The target is 2-C-methyl-D-erythritol 4-phosphate cytidylyltransferase: MKKYAVIVAAGSGTRMGLSTPKQFLLLQGKPIIWYTINAFLDAYDDLQVVLVLTKNHFAEGESIIRSISGHDRIKIVAGGSTRFQSVKNGLSHVEHPSIVFVHDGVRCLITTGLIHRCYQSALDHGNAIPAISSIDSVRIEKDGQNESIDRSRVKLIQTPQTFQSNALAEAFQSCSDVDLADEATVVEKAGGRIHLLEGESTNIKITRPLDLLLAEKILQDRHANETSPKD

The starting design was a 74-residue minibinder: GRAAELRELLAFLQRQINKIARKIEKNSREYRDHRGRMSRDERDLKLATIEFNKALYGSLRRDYGDVYAEYLAQ

The two are predicted to dock like this:
Amino acid sequence: MKKYAVIVAAGSGTRMGLSTPKQFLLLQGKPIIWYTINAFLDAYDDLQVVLVLTKNHFAEGESIIRSISGHDRIKIVAGGSTRFQSVKNGLSHVEHPSIVFVHDGVRCLITTGLIHRCYQSALDHGNAIPAISSIDSVRIEKDGQNESIDRSRVKLIQTPQTFQSNALAEAFQSCSDVDLADEATVVEKAGGRIHLLEGESTNIKITRPLDLLLAEKILQDRHANETSPKD
Amino acid sequence: GRAAELRELLAFLQRQINKIARKIEKNSREYRDHRGRMSRDERDLKLATIEFNKALYGSLRRDYGDVYAEYLAQ
């Protein structure tokens, strides 16, 4: 089946105590989004990337893409004022029928193994949403009150949120609530049933300054363990 | 502790600042050396990339200053 990755990287990057747009920071000499793009291109030879950026980042985005051997499989698309609109803009460049991965540009530690599991689950079940368990205790707050919740029932949602393309596109077209948290919620509100699968603890979203340090160390460890062909 | 974490973040930010500064220098030299052979679109793209990286450099310098101020308050 045709494969598309809509990589959402249109955020300002001004949250979480740093003003610098994180997707362009260098880890081991390459931008964060370079790793994200290559993970999807490496997962499948026939996968197309739709990279969603704000317009004032297009020049840097094109510069980065030119360094990638699979650049002919990458298209840059303008983002919108919200994540919802940015994803919707990216989906307008997706052919049907296909499997669509919707992925955070700053989740650069995504593995091809997780991408493969998401693809297969979306084929089998209509969608695939990676999720992990909470390691911390969880409480629910309402009306100034709070109470414990069984954390074994709590799943923390990751990307790539992966769907059969017609169901995803129809859900986005029919949705009136543009402030929904993620693509799974949009599909669920349209009547779709969401299928979770086991995510990966290293598939972090880089949101805090210390996440940058962790991501660099993980990439260093992966690079040190690579097997190189003999020259 | 927190002070050690901030020192590591300062070191990381300094490395980013240095790498981006070198990228600006390299791209500026390439533009000056080759602009006569570039189309208008190629010149516009190269200049836009340089402008973006100068803004990124400034943002990194500001973040470094903010982290450094927090470090001194430890």

The site combined a target loop around L18, S19 and T20, a largely hydrophobic stretch from F24 to L27, and helical surfaces near E60 and from P209 to E216. Two binder helices lay across it. All structures and binding outcomes described here were computed rather than measured. Each mutant was made from and compared with the current lead, initially the starting design.

## Mutant 1: F12L and A48Y

Combining F12L with A48Y was predicted to impair binding greatly. On helix 1, binder F12 had packed against target L27, L212, L213 and E216, while A48 on helix 2 had only grazed target A59. The mutant could not be placed reliably, so lost aromatic packing and crowding by tyrosine both remained possible causes.

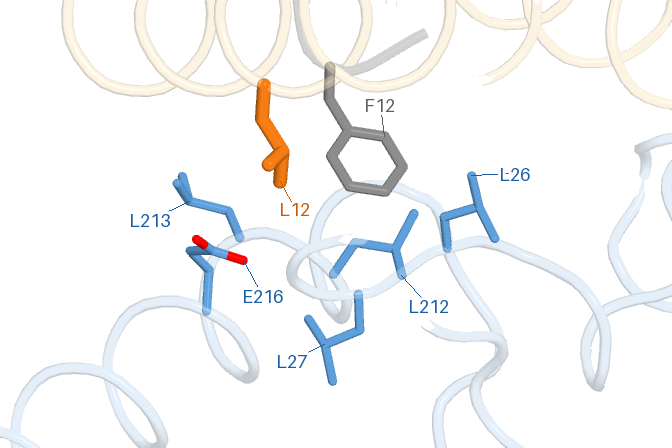
F12L near target L27, L212, L213 and E216, with the old side chain gray, the new one orange and target residues blue. Each close-up shows one of several predicted models, with close polar atoms joined by dashes; the discussion ignores those that don't recur across predictions.

## Mutant 2: E8Y

E8Y left predicted affinity essentially unchanged and was not kept. On helix 1, tyrosine turned a glancing contact with target L213 into packing and hydrogen-bonded to target E216. Binder F12 lost both of those partners, suggesting that contacts had merely changed hands.

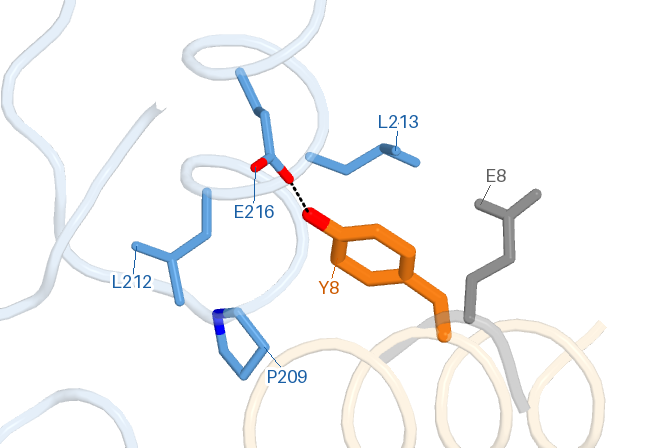
E8Y beside target L213 and E216.

## Mutant 3: F12V and F52L

The F12V and F52L mutant was a far poorer predicted binder. Valine reached target P209 and L213 but lost L27, L212 and E216, while leucine on helix 2 kept target E60 but lost F24 and H57. The binder shifted, perhaps because the smaller side chains no longer filled the interface.

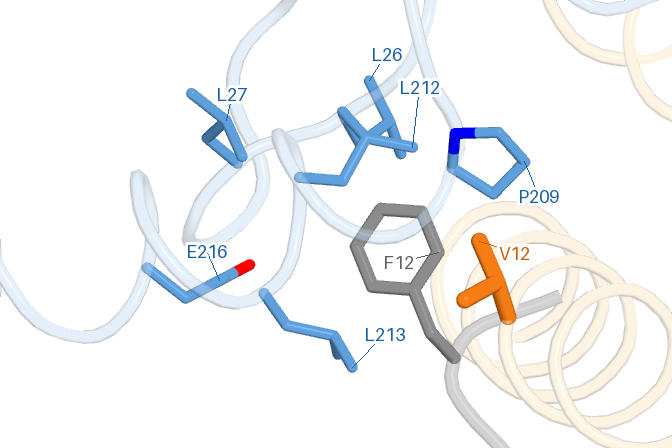
F12V among target L27, P209, L212 and L213.

## Mutant 4: L45K and D63I

With L45K and D63I, predicted affinity was much lower. On helix 2, binder L45 had rested against target A59, and D63 had hydrogen-bonded to target S19 and T20. No dependable complex emerged. An isoleucine side chain cannot form those bonds, though either substitution could have contributed.

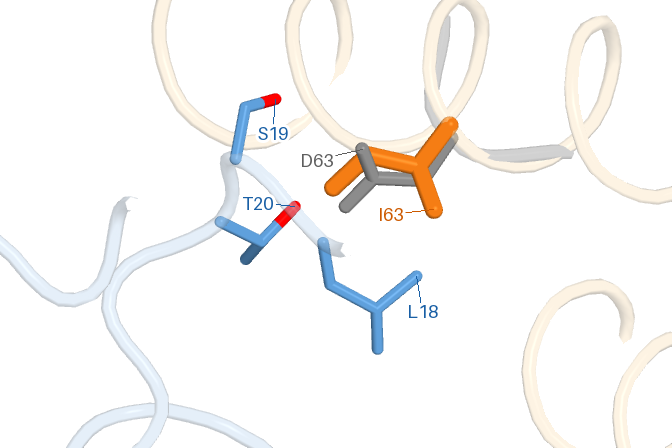
D63I overlaid on the current lead's pose, beside target L18, S19 and T20.

## Mutant 5: K19E and S59R

K19E together with S59R was predicted to diminish binding. Binder position 19 on helix 1 still touched target L26 despite the charge reversal. On helix 2, arginine exchanged serine's hydrogen bonds to target S19 and T20 for packing against P21. The two effects could not be separated.

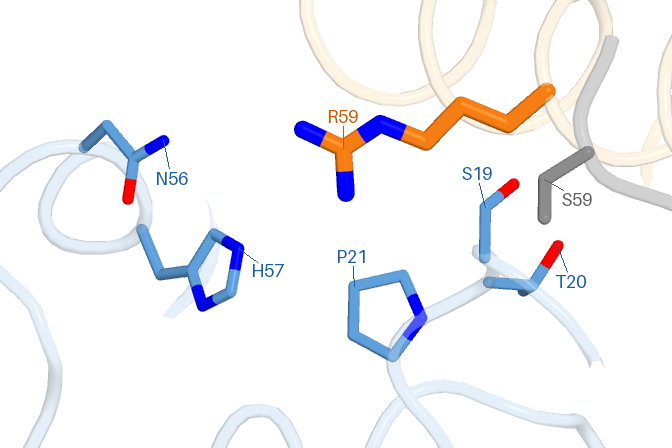
S59R near target S19, T20 and P21.

## Mutant 6: I20A and K23Q

I20A and K23Q were predicted to boost binding greatly, and this mutant became the current lead. On helix 1, position 20 still only brushed target L26, while glutamine gave up lysine's salt bridge to target E60 and lay against G29.

The binder also moved: its L9 switched from target P209 to L18, and its F12 traded target L27 and L213 for L25 and P209. A better overall fit may explain the gain, but neither substitution was tested alone.

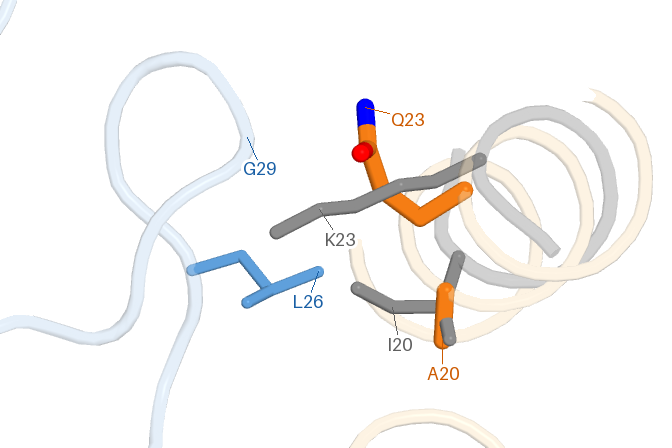
K23Q and I20A near target L26 and G29, with the old binder overlaid on the new pose.

## Mutant 7: F12V and A48Q

Pairing F12V with A48Q made little difference to predicted affinity, and neither was retained. Valine kept target P209 but lost M16, L25 and L212. Glutamine preserved alanine's packing against target R66 and added hydrogen bonds to R66 and, through its own backbone, target S63. These polar gains may have offset the lost packing.

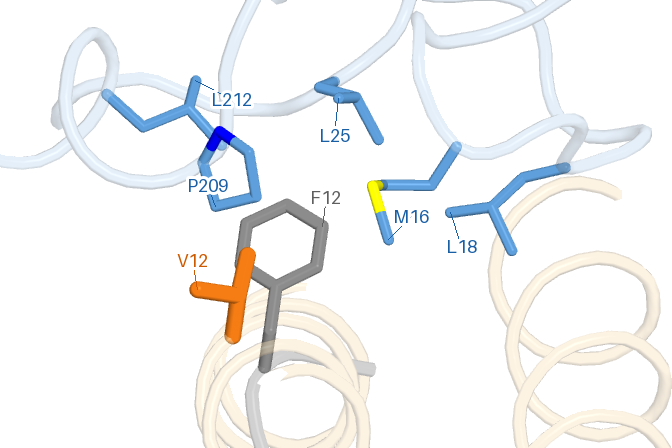
F12V among target M16, L25, P209 and L212.

## Mutant 8: S59R

S59R alone gave about the same predicted affinity, so the current lead stood. Arginine kept the bond from the binder backbone to target T20 but lost serine's side-chain hydrogen bond. Packing against target P21 and a salt bridge to target E60 plausibly compensated.

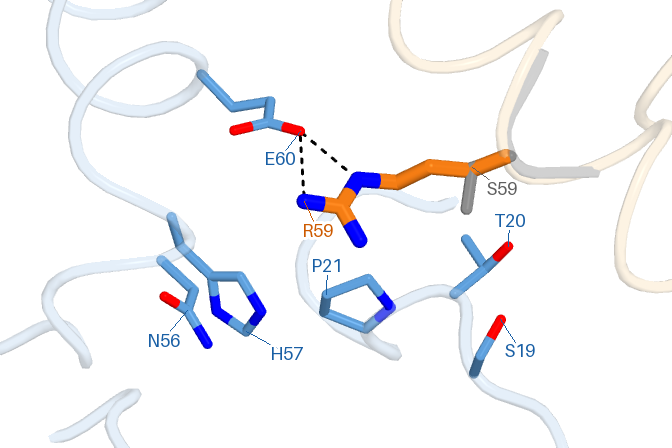
S59R near target T20, P21 and E60.

## Mutant 9: L45R and L60P

L45R with L60P produced a much poorer predicted binder. Binder L45 had contacted target S67, and binder L60 target T20, but the mutant's placement was uncertain. Proline lacks the backbone hydrogen that helices rely on, so it may have distorted helix 2.

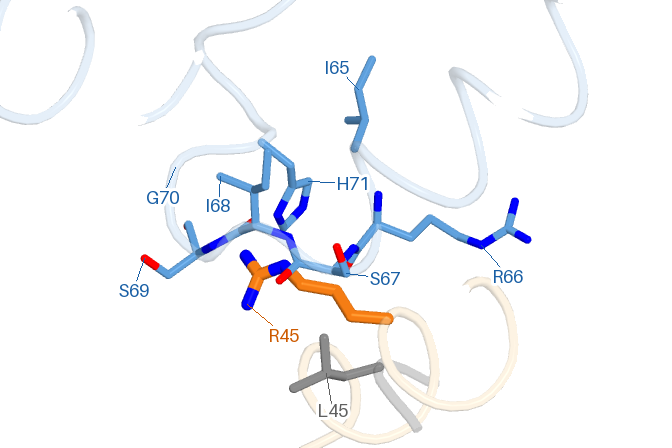
L45R overlaid on the current lead's pose, near target S67, I68 and S69.

## Mutant 10: L56F and D63T

Predicted affinity was far lower with L56F and D63T. On helix 2, binder L56 had nestled against target F24 and L26, while D63 bonded to target S19 and T20. Without a trustworthy pose, crowding by phenylalanine and loss of the carboxylate were only candidate explanations.

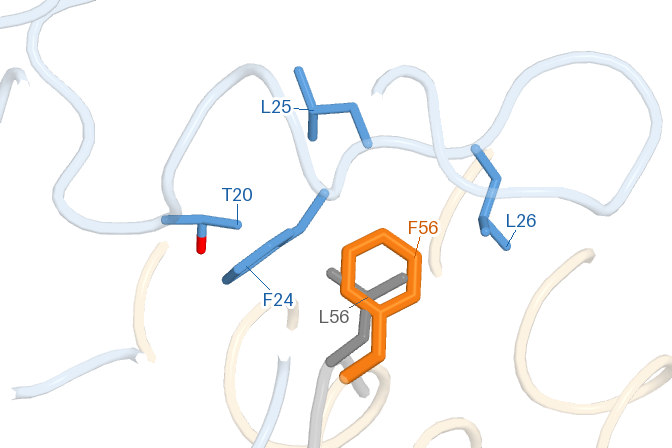
L56F overlaid on the current lead's pose, beside target F24 and L26.

## Mutant 11: L9M and Q23Y

L9M and Q23Y were together predicted to impair binding. Methionine kept leucine's contact with target L18 and added M16, while tyrosine, like glutamine, lay against target G29. These contacts did not explain the decline.

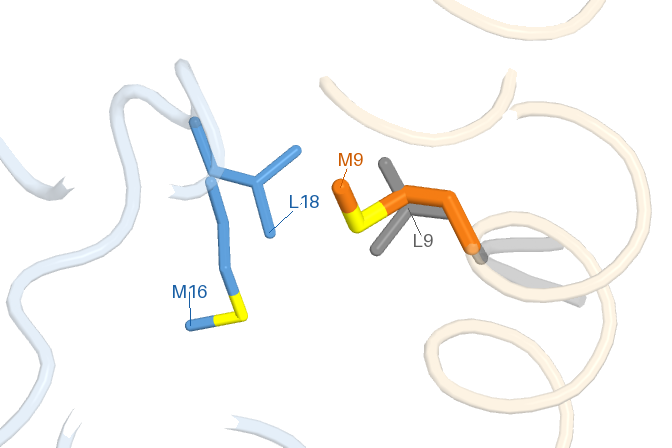
L9M beside target M16 and L18.

## Mutant 12: L56W and S59T

L56W plus S59T was predicted to diminish binding sharply, and no reliable pose was found. Tryptophan may have been too large for leucine's place against target F24 and L26, or threonine's extra methyl may have disturbed the bonds serine had made to target T20.

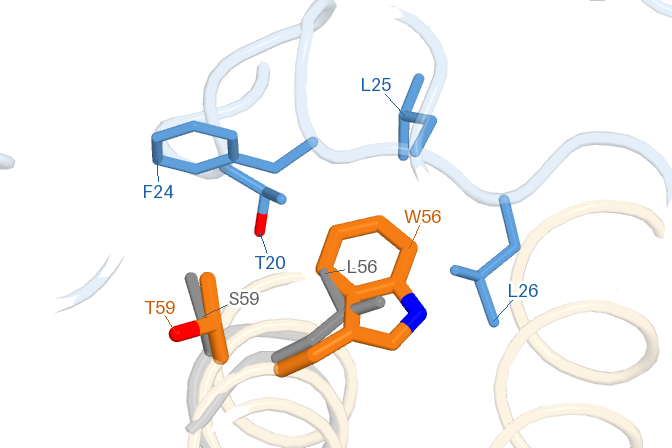
L56W and S59T overlaid on the current lead's pose, near target T20, F24 and L26.

## Mutant 13: F52V

F52V made a poorer predicted binder. The phenylalanine ring had spanned target F24, P31, E60 and I64, whereas valine reached only target S63 and I64. The short, branched side chain probably left this largely hydrophobic patch underfilled.

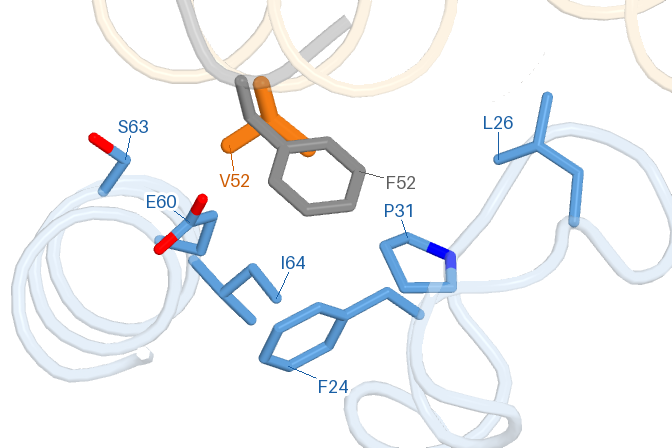
F52V among target F24, P31, E60, S63 and I64.

## Mutant 14: E51H and L60Y

With E51H and L60Y, predicted affinity fell steeply. On helix 2, binder E51 had scarcely reached target S63, while binder L60 sat against target T20. Tyrosine might have crowded that loop, but the modelled complex was too uncertain to tell.

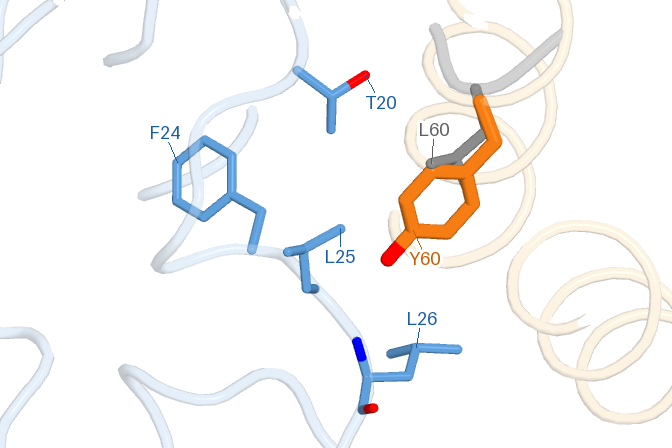
L60Y overlaid on the current lead's pose, near target T20 and L25.

## Mutant 15: D63V

D63V alone was predicted to impair binding severely, leaving no credible pose. Aspartate had packed against target L18 and S19 and hydrogen-bonded to the backbone and side chains of S19 and T20. A carboxylate suits such clustered amide and hydroxyl donors, so nonpolar valine probably removed an anchor, as isoleucine and threonine may have done earlier.

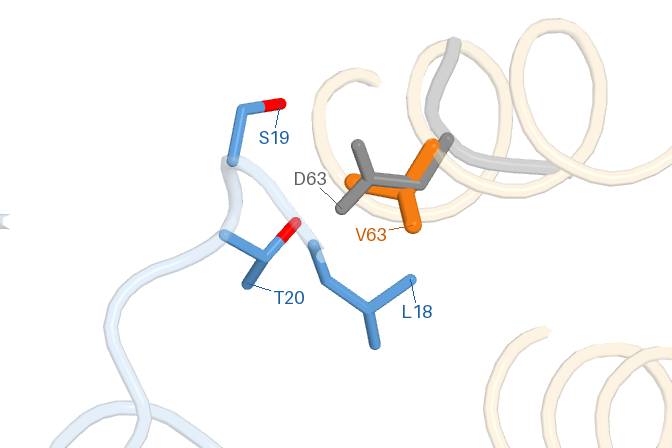
D63V overlaid on the current lead's pose, beside target L18, S19 and T20.

## Mutant 16: A48I and L56S

The A48I and L56S mutant was a far poorer predicted binder and could not be positioned with confidence. Small, polar serine may have forfeited leucine's packing against target F24 and L26, while branched isoleucine may have fitted badly where alanine met target R66.

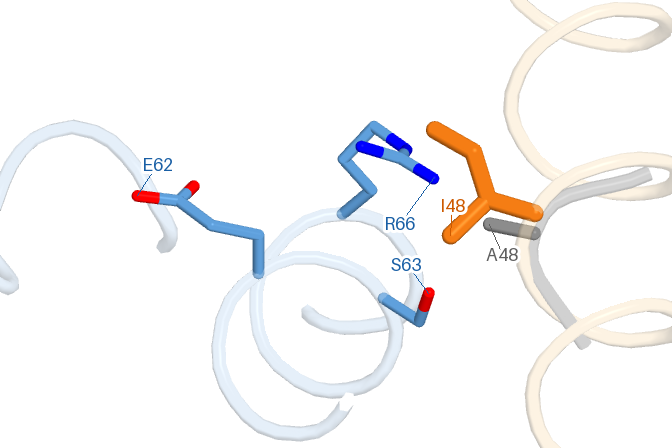
A48I overlaid on the current lead's pose, near target E62, S63 and R66.

## Mutant 17: F52L

F52L lowered predicted affinity. Leucine retained target E60 but lost F24, P31 and I64. Together with the valine result, this suggested that the position needed the ring's size and shape as well as its hydrophobicity.

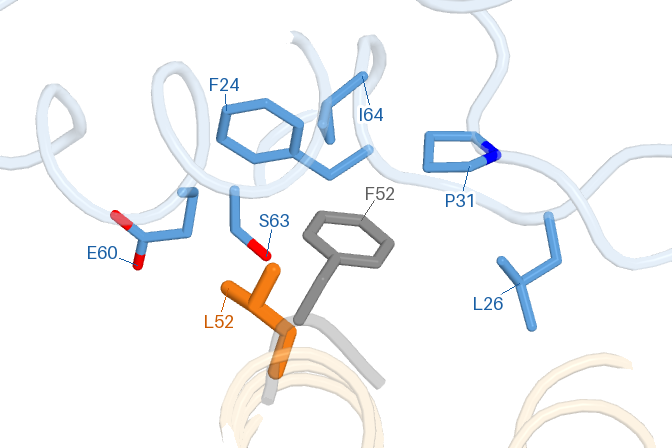
F52L among target F24, P31, E60 and I64.

## Mutant 18: L45R

L45R alone was predicted to improve binding and was carried forward. Leucine had touched only target S67, whereas arginine extended along S67, I68 and S69, its length and polar tip plausibly suiting this mixed surface. Binder A48 also gained contact with target S67, and binder E51 with target S63. The result pointed to L60P as the likely problem in mutant 9.

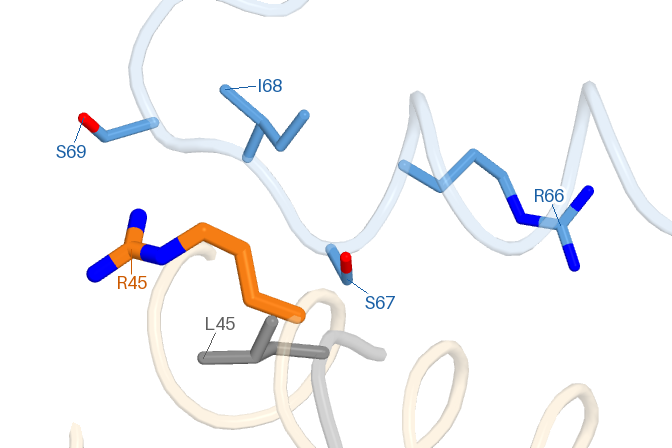
L45R beside target R66, S67, I68 and S69.

## The final design and what the predictions favor

The best design carried I20A, K23Q and L45R and was a far better predicted binder than the start: GRAAELRELLAFLQRQINKAARQIEKNSREYRDHRGRMSRDERDRKLATIEFNKALYGSLRRDYGDVYAEYLAQ

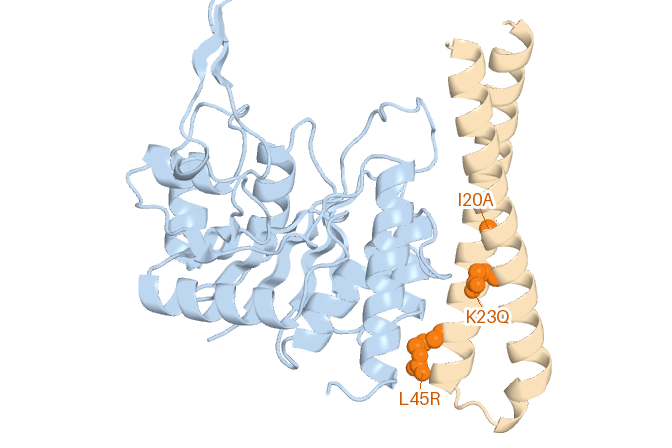
The final complex, with the target pale blue, the binder pale orange and side chains that differ from the start as orange spheres.

On binder helix 2, the predictions favored aspartate at 63 to hydrogen-bond with target S19 and T20, phenylalanine at 52 to cover target F24, P31 and I64, and arginine at 45 to reach target S67 through S69. Leucines at binder positions 56 and 60 also appeared preferred, though they were changed only in double mutants. Position 59 accepted serine or arginine.

On helix 1, they favored alanine at 20 paired with glutamine at 23. In the confidently modelled final interface, binder L9, F12 and L13 supplied hydrophobic packing, Q16 hydrogen-bonded to the backbone of target L26, and binder K19 formed a salt bridge with target E216.

The predictions argued against removing the binder's carboxylate at 63 or shrinking its ring at 52 and, more tentatively, against aromatic or small polar residues at 56 and proline or tyrosine at 60.